# Designing a minibinder against HmoA

The target was the heme-degrading monooxygenase HmoA from Actinomycetes.

Target sequence: MYVAMFWAKVRPEWQNEEYASIGMRMFERASSMPGFVALHKFDVPDGRELAIAYFETAEAMDAWYHDPEHRAVQVLGRQEILEDYTIEILEMTRSYTKSSSTFTHTDEEQRAADRVVGEARAS

Starting binder: MEFSETPDEVILSLGDLVLIVRDGALIQRPRDPSDPSVLEFKLSPAQQRRLSDQLREVYRAALRAQ

Predicted complex (target, then binder):
Amino acid sequence: MYVAMFWAKVRPEWQNEEYASIGMRMFERASSMPGFVALHKFDVPDGRELAIAYFETAEAMDAWYHDPEHRAVQVLGRQEILEDYTIEILEMTRSYTKSSSTFTHTDEEQRAADRVVGEARAS
Amino acid sequence: MEFSETPDEVILSLGDLVLIVRDGALIQRPRDPSDPSVLEFKLSPAQQRRLSDQLREVYRAALRAQ
């Protein structure tokens, strides 16, 4: 899984419903992209924003980055909307849940776990 | 929103997420302790510095707005 973290400060003149509408439109397009997983968006005081976009693959994220409507918004953002921004591209190394973990084990590790349980129960 | 920093880590609780920058990684976990989901992402040294600064600035901006 790959993540794009977008950290931005929106210019005061763009802290408005037009920008909110652009953001909603971009969320709708991102969510229909192949390999889209999720988007978390947080409004922070002083016109700041954090958006975290999750994609299954680097290829899916690249397809979103190069989407023509998204590109047009990126150009507008650099020219007019944003006072400053940073994008961090991150690759997932680990994921932990009981139901969705990438955790695996060998037969030898299973036998070792069974011995630990057997020893604990015998005492 | 809650923030803490030690020499080894920077932590920001923001909305329903907890973001932790530590040891060349970003760790994301839910604020809800009943949700065991955890994601970990590799950071370059430069990314670690930038994310630490961004988490810190988010908290400072929130303090200024109070």

All structures and binding outcomes here were predicted from modeled interfaces, and none was measured.

## Variant 1

Swapping the binder's Phe41 to Gln, Arg50 to Leu, Leu51 to His and Glu57 to Leu gave a large predicted loss. No reliable pose emerged. Phe41 had nestled among target Val3, Leu90, Glu91 and Met92, and Leu51 against target Met5 and Trp7. Making both polar while removing salt bridges to target Glu88 and Arg48 probably cost too much.

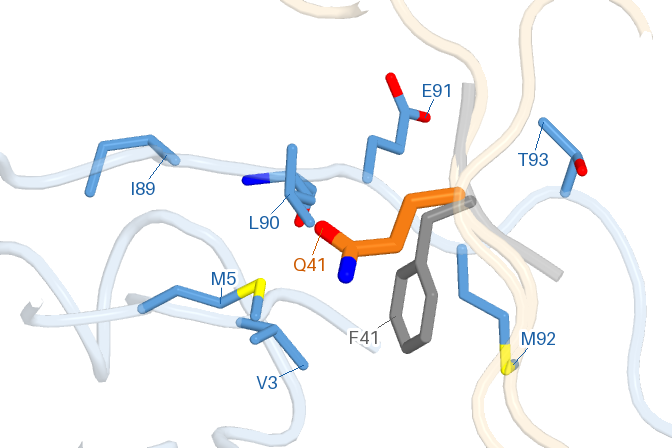
Phe41 to Gln, overlaid on the parent's pose, with the old side chain gray, the new one orange and target residues including Val3, Leu90 and Met92 blue. These views use one predicted model apiece and draw its polar contacts as dashes; a bond that most other predictions lack is treated as absent in the text.

## Variant 2

Leu14 to Val with Ser37 to Tyr was expected to hurt. Val14 still touched target Phe42, and Tyr37 reached target Ser95 and Thr97. However, binder Lys42 lost its backbone hydrogen bond to target Glu91, suggesting disturbed strand pairing.

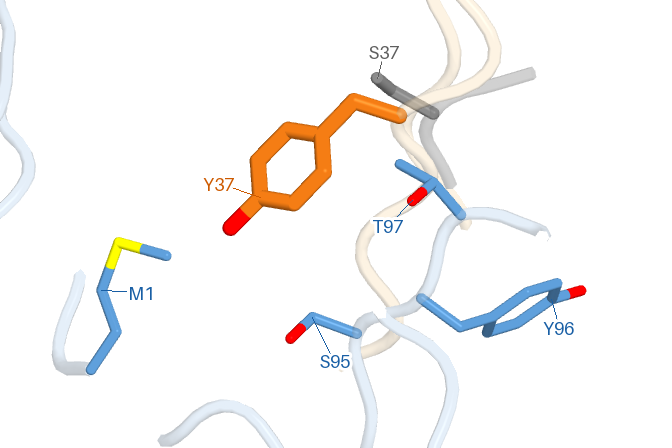
Ser37 to Tyr beside target Ser95, Tyr96 and Thr97.

## Variant 3

The calculation disfavored Leu17 to Met with Leu43 to Arg. Met17 added contact with target Ile52, but Arg43 only grazed target Leu90. Putting a charge at that hydrophobic contact may have outweighed the additions elsewhere.

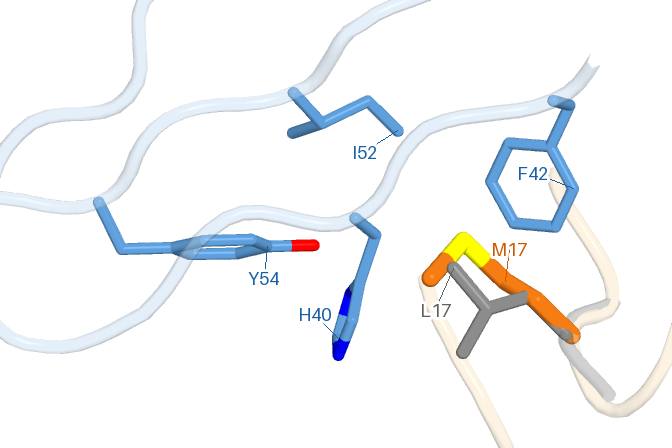
Leu17 to Met near target His40, Phe42 and Ile52.

## Variant 4

Gln47 to Phe with Ala65 to Lys was predicted to be very harmful. The binder could not be placed reliably. Phenylalanine's side chain could not replace Gln47's hydrogen bond to the backbone of target Ile89, and lysine may have been too bulky beside target Pro45.

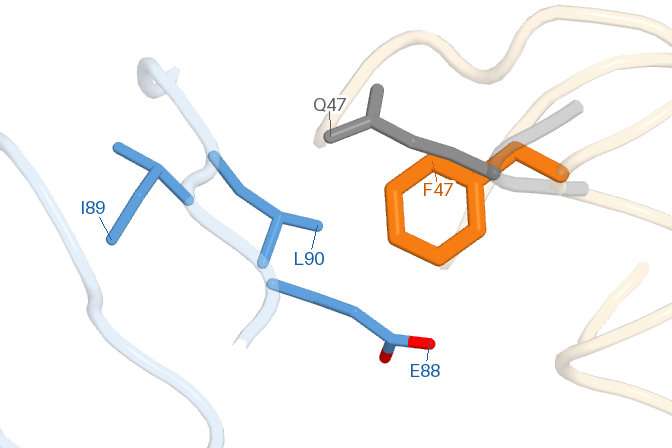
Gln47 to Phe beside target Glu88, Ile89 and Leu90.

## Variant 5

Together, Asp16 to Gln, Leu17 to Ala, Gln47 to Met and Ala61 to Pro were strongly disfavored by the calculation. The pose was uncertain. Plausible causes included reduced packing against target His40 and Phe42, loss of the hydrogen bond to target Ile89, and a proline in the binder's helix.

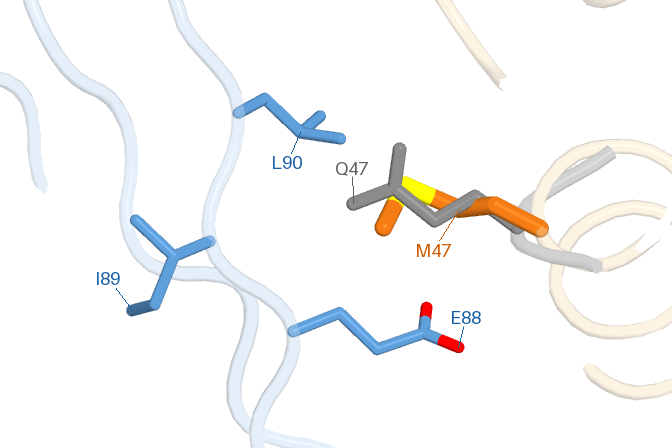
Gln47 to Met near target Glu88, Ile89 and Leu90.

## Variant 6

Phe41 to Met with Leu43 to Arg was predicted to impair binding severely. No dependable complex formed in the model. Both original side chains had leaned on target Leu90, so losing the ring and introducing a charge probably undermined the same hydrophobic patch.

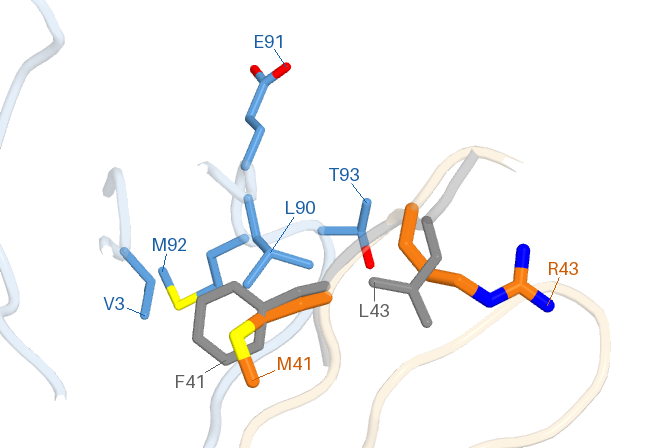
Phe41 to Met and Leu43 to Arg around target Val3, Leu90 and Met92.

## Variant 7

Leu14 to Ile with Val38 to Phe was a predicted gain and became the parent sequence. Ile14 stayed against target Phe42. Phe38 retained the backbone pairing with target Tyr96 while spreading over target Arg94 and Ser95, and binder Glu40 gained a salt bridge to that arginine. Broader coverage of this strand was a plausible cause, although neither swap was tested alone.

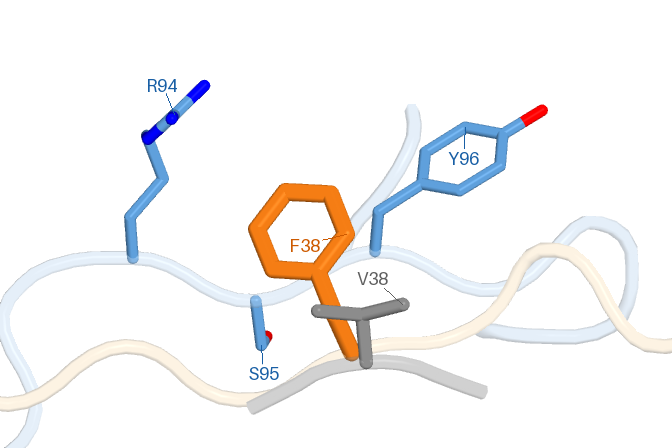
Val38 to Phe alongside target Arg94, Ser95 and Tyr96.

## Variant 8

Pro36 to Val with Arg50 to Lys was predicted to be harmful. Val36 still met target Tyr96, and Lys50 preserved the salt bridge to target Glu88, so the contacts did not explain the result.

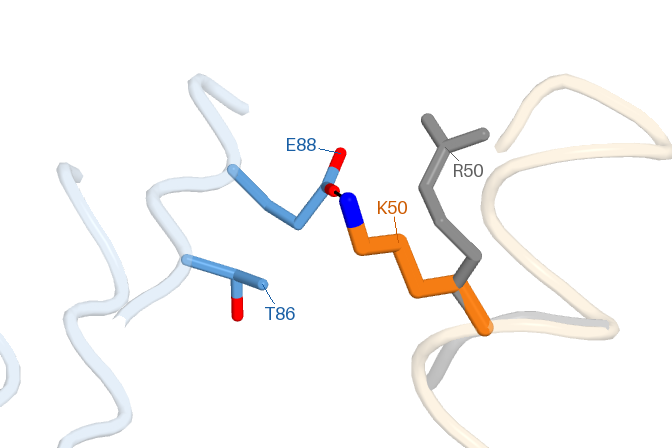
Arg50 to Lys near target Thr86 and Glu88.

## Variant 9

Leu39 to Pro with Arg50 to Pro produced a large predicted loss. The model settled on no trustworthy pose. The parent's residues had engaged target Tyr54 and Glu88, respectively. Proline, lacking an amide hydrogen, probably also disrupted the binder's pairing strand and helix.

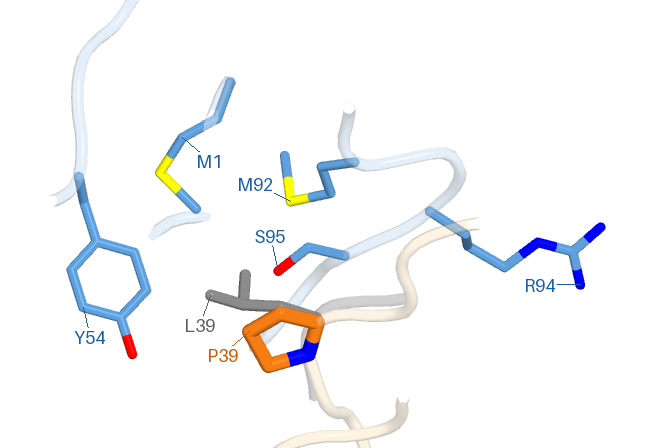
Leu39 to Pro near target Met1, Tyr54 and Met92.

## Variant 10

Leu19 to Phe with Glu57 to Arg was predicted to be harmless but no improvement, so the parent sequence stayed. Phe19 made fuller contact with target Met5 and Ile52, while binder Leu51 lost touch with that methionine and Arg57 approached the like-charged target Arg48. These effects may have canceled.

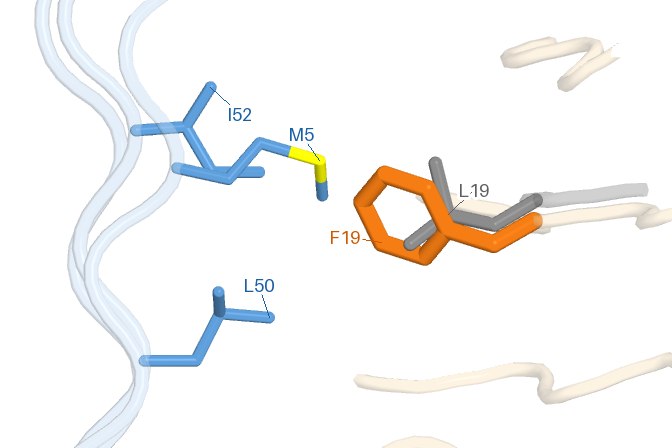
Leu19 to Phe among target Met5, Leu50 and Ile52.

## Variant 11

Gln28 to Ile with Arg50 to Glu was expected to help, and both swaps were carried forward. Ile28 traded a hydrogen bond to target Tyr54 for hydrophobic contact with target Ile52. Glu50 lay against target Thr86 and Glu88, replacing a salt bridge with like charges, and binder Gln47 lost its hydrogen bond. The new packing may have outweighed those costs.

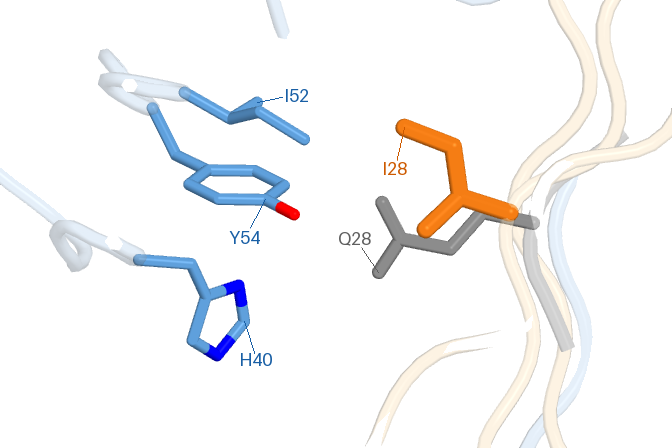
Gln28 to Ile near target His40, Ile52 and Tyr54.

## Variant 12

Ile28 to Val, Phe38 to Val, Leu39 to Lys and Glu50 to Arg were together expected to hurt badly. The salt bridge to target Glu88 returned, and Lys39 reached target Met92. But Val28 fell short of target Ile52, Val38 gave up target Arg94 and Ser95, and binder Glu40 lost its salt bridge. The smaller side chains probably covered too little surface.

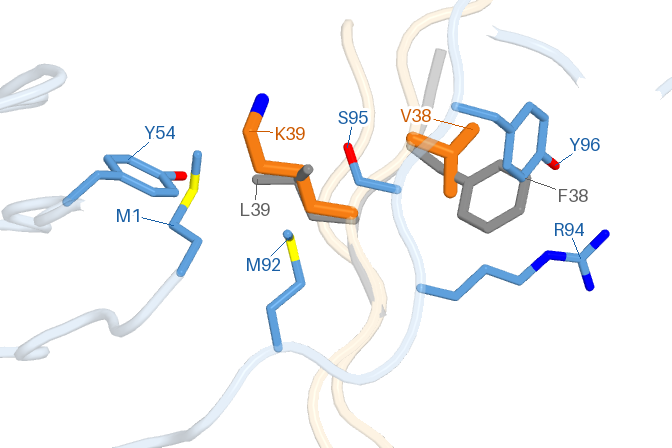
Leu39 to Lys and Phe38 to Val near target Tyr54, Met92 and Tyr96.

## Variant 13

Glu50 to Arg, Gln54 to Arg, Leu55 to Met and Val58 to Thr were predicted to improve binding, giving a new parent sequence. Along the helix, Arg50 regained its salt bridge to target Glu88 and Arg54 formed one with target Asp84, despite nearby target Arg48. Met55 kept contact with target Trp7, which Thr58 lost and binder Leu19 gained. Binder Gln47 also recovered its hydrogen bond. Better charge matching plausibly contributed, but no swap was isolated.

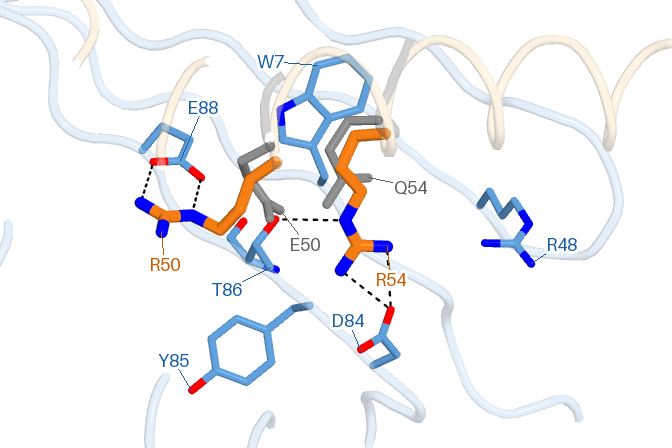
Gln54 to Arg and Glu50 to Arg facing target Trp7, Asp84 and Glu88.

## Variant 14

Phe38 to Thr with Arg54 to Leu was a predicted loss. Thr38 held only the backbone pairing with target Tyr96. Leu54 still rested on target Trp7 and Thr86 but could make no polar bonds to target Thr86 or Asp84. Either swap could have been responsible.

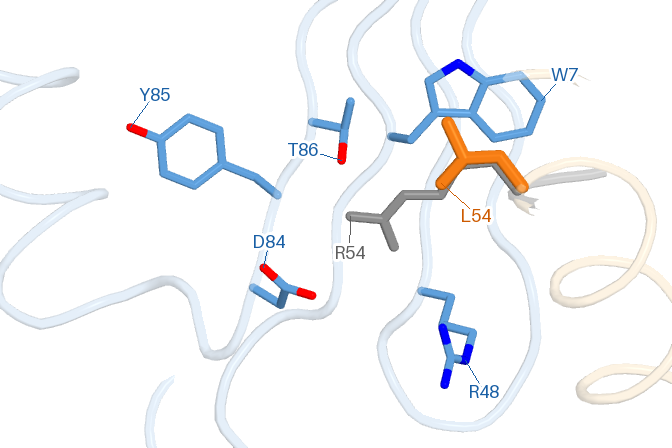
Arg54 to Leu near target Trp7, Asp84 and Thr86.

## Variant 15

Phe38 to Thr, Leu39 to Lys, Asp53 to Gln and Arg54 to Leu were disfavored by the calculation. Position 53 made no lasting contact before or after, and Lys39 added target Met92. The ring at 38 and the polar bonds at 54 were again missing, and binder Ile28 left target Ile52, all possible contributors.

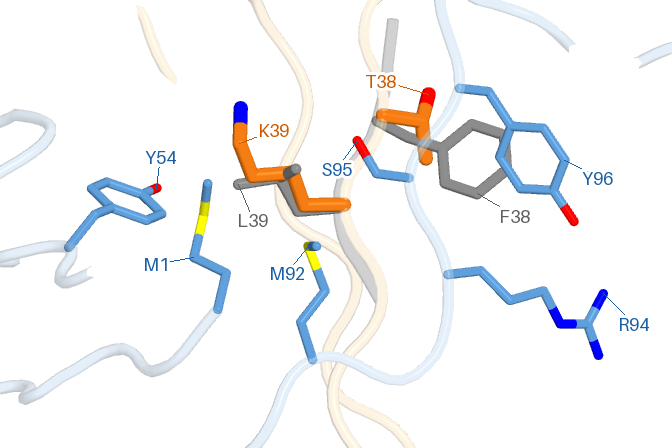
Leu39 to Lys and Phe38 to Thr beside target Tyr54, Met92 and Tyr96.

## Variant 16

Arg54 to Gln with Arg60 to Glu was predicted to be neutral and was not kept. Position 60 stayed off the interface. Gln54 preserved contact with target Trp7 and the hydrogen bond to target Thr86. The salt bridge to target Asp84 therefore seemed dispensable, perhaps because repulsion from target Arg48 disappeared with it.

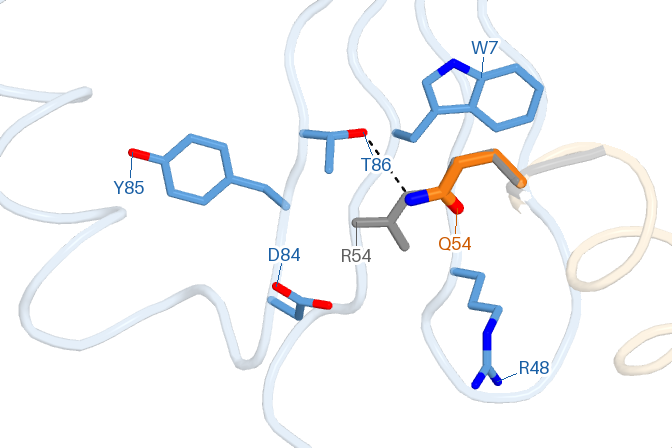
Arg54 to Gln among target Trp7, Arg48, Asp84 and Thr86.

## Variant 17

Asp16 to Pro with Pro36 to Leu left predicted binding about the same, and the parent sequence stood. In the binder's loops, Pro16 settled against target Phe42 and Leu36 remained on target Tyr96. The added contact may have offset binder Leu19 and Ile28 slipping off target Trp7 and Ile52.

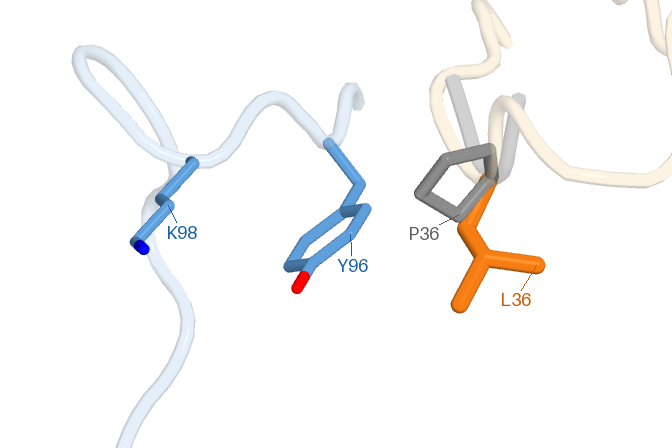
Pro36 to Leu near target Tyr96 and Lys98.

## The final design

Variant 13 was the best overall, a large predicted gain over the start. It carried Leu14 to Ile, Gln28 to Ile, Val38 to Phe, Gln54 to Arg, Leu55 to Met and Val58 to Thr, with Arg50 restored.

Final binder: MEFSETPDEVILSIGDLVLIVRDGALIIRPRDPSDPSFLEFKLSPAQQRRLSDRMRETYRAALRAQ

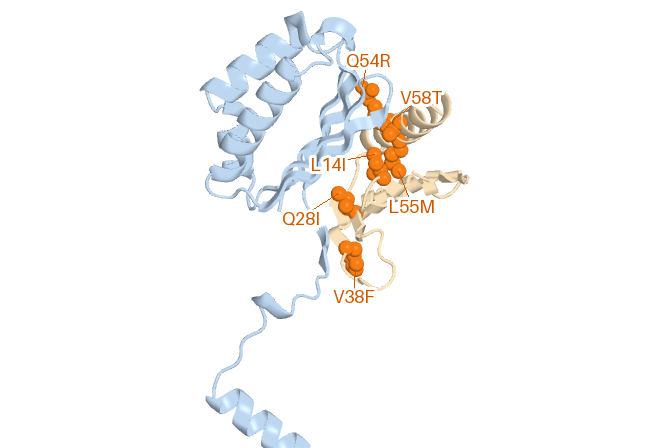
The final complex, with the target pale blue, the binder pale orange and side chains that differ from the start as orange spheres.

## What this target wanted

The predictions favored a binder strand paired through positions 38 and 40 with target Thr93, Arg94 and Tyr96, carrying Phe38 for broad coverage and Glu40 for a salt bridge. They also favored hydrophobic side chains across the target's sheet: binder Phe41 and Leu43 at target Leu90, Ile14 and Leu17 at target Phe42, Ile28 at target Ile52, and Leu51 and Met55 at target Trp7.

On the binder's helix, the preferred set had Gln47 bonding to the backbone of target Ile89, Arg50 facing target Glu88, and Arg or Gln at 54 bonding to target Thr86. The salt bridge at 50 was not essential, since Glu50 also appeared in a favored variant.

The calculation disfavored variants with smaller residues at 38, a replacement for Phe41 or Gln47, a positive charge at 39 or 43, leucine at 54, or proline in the pairing strand or helix. Because swaps always came in groups, each single-position preference remained an inference.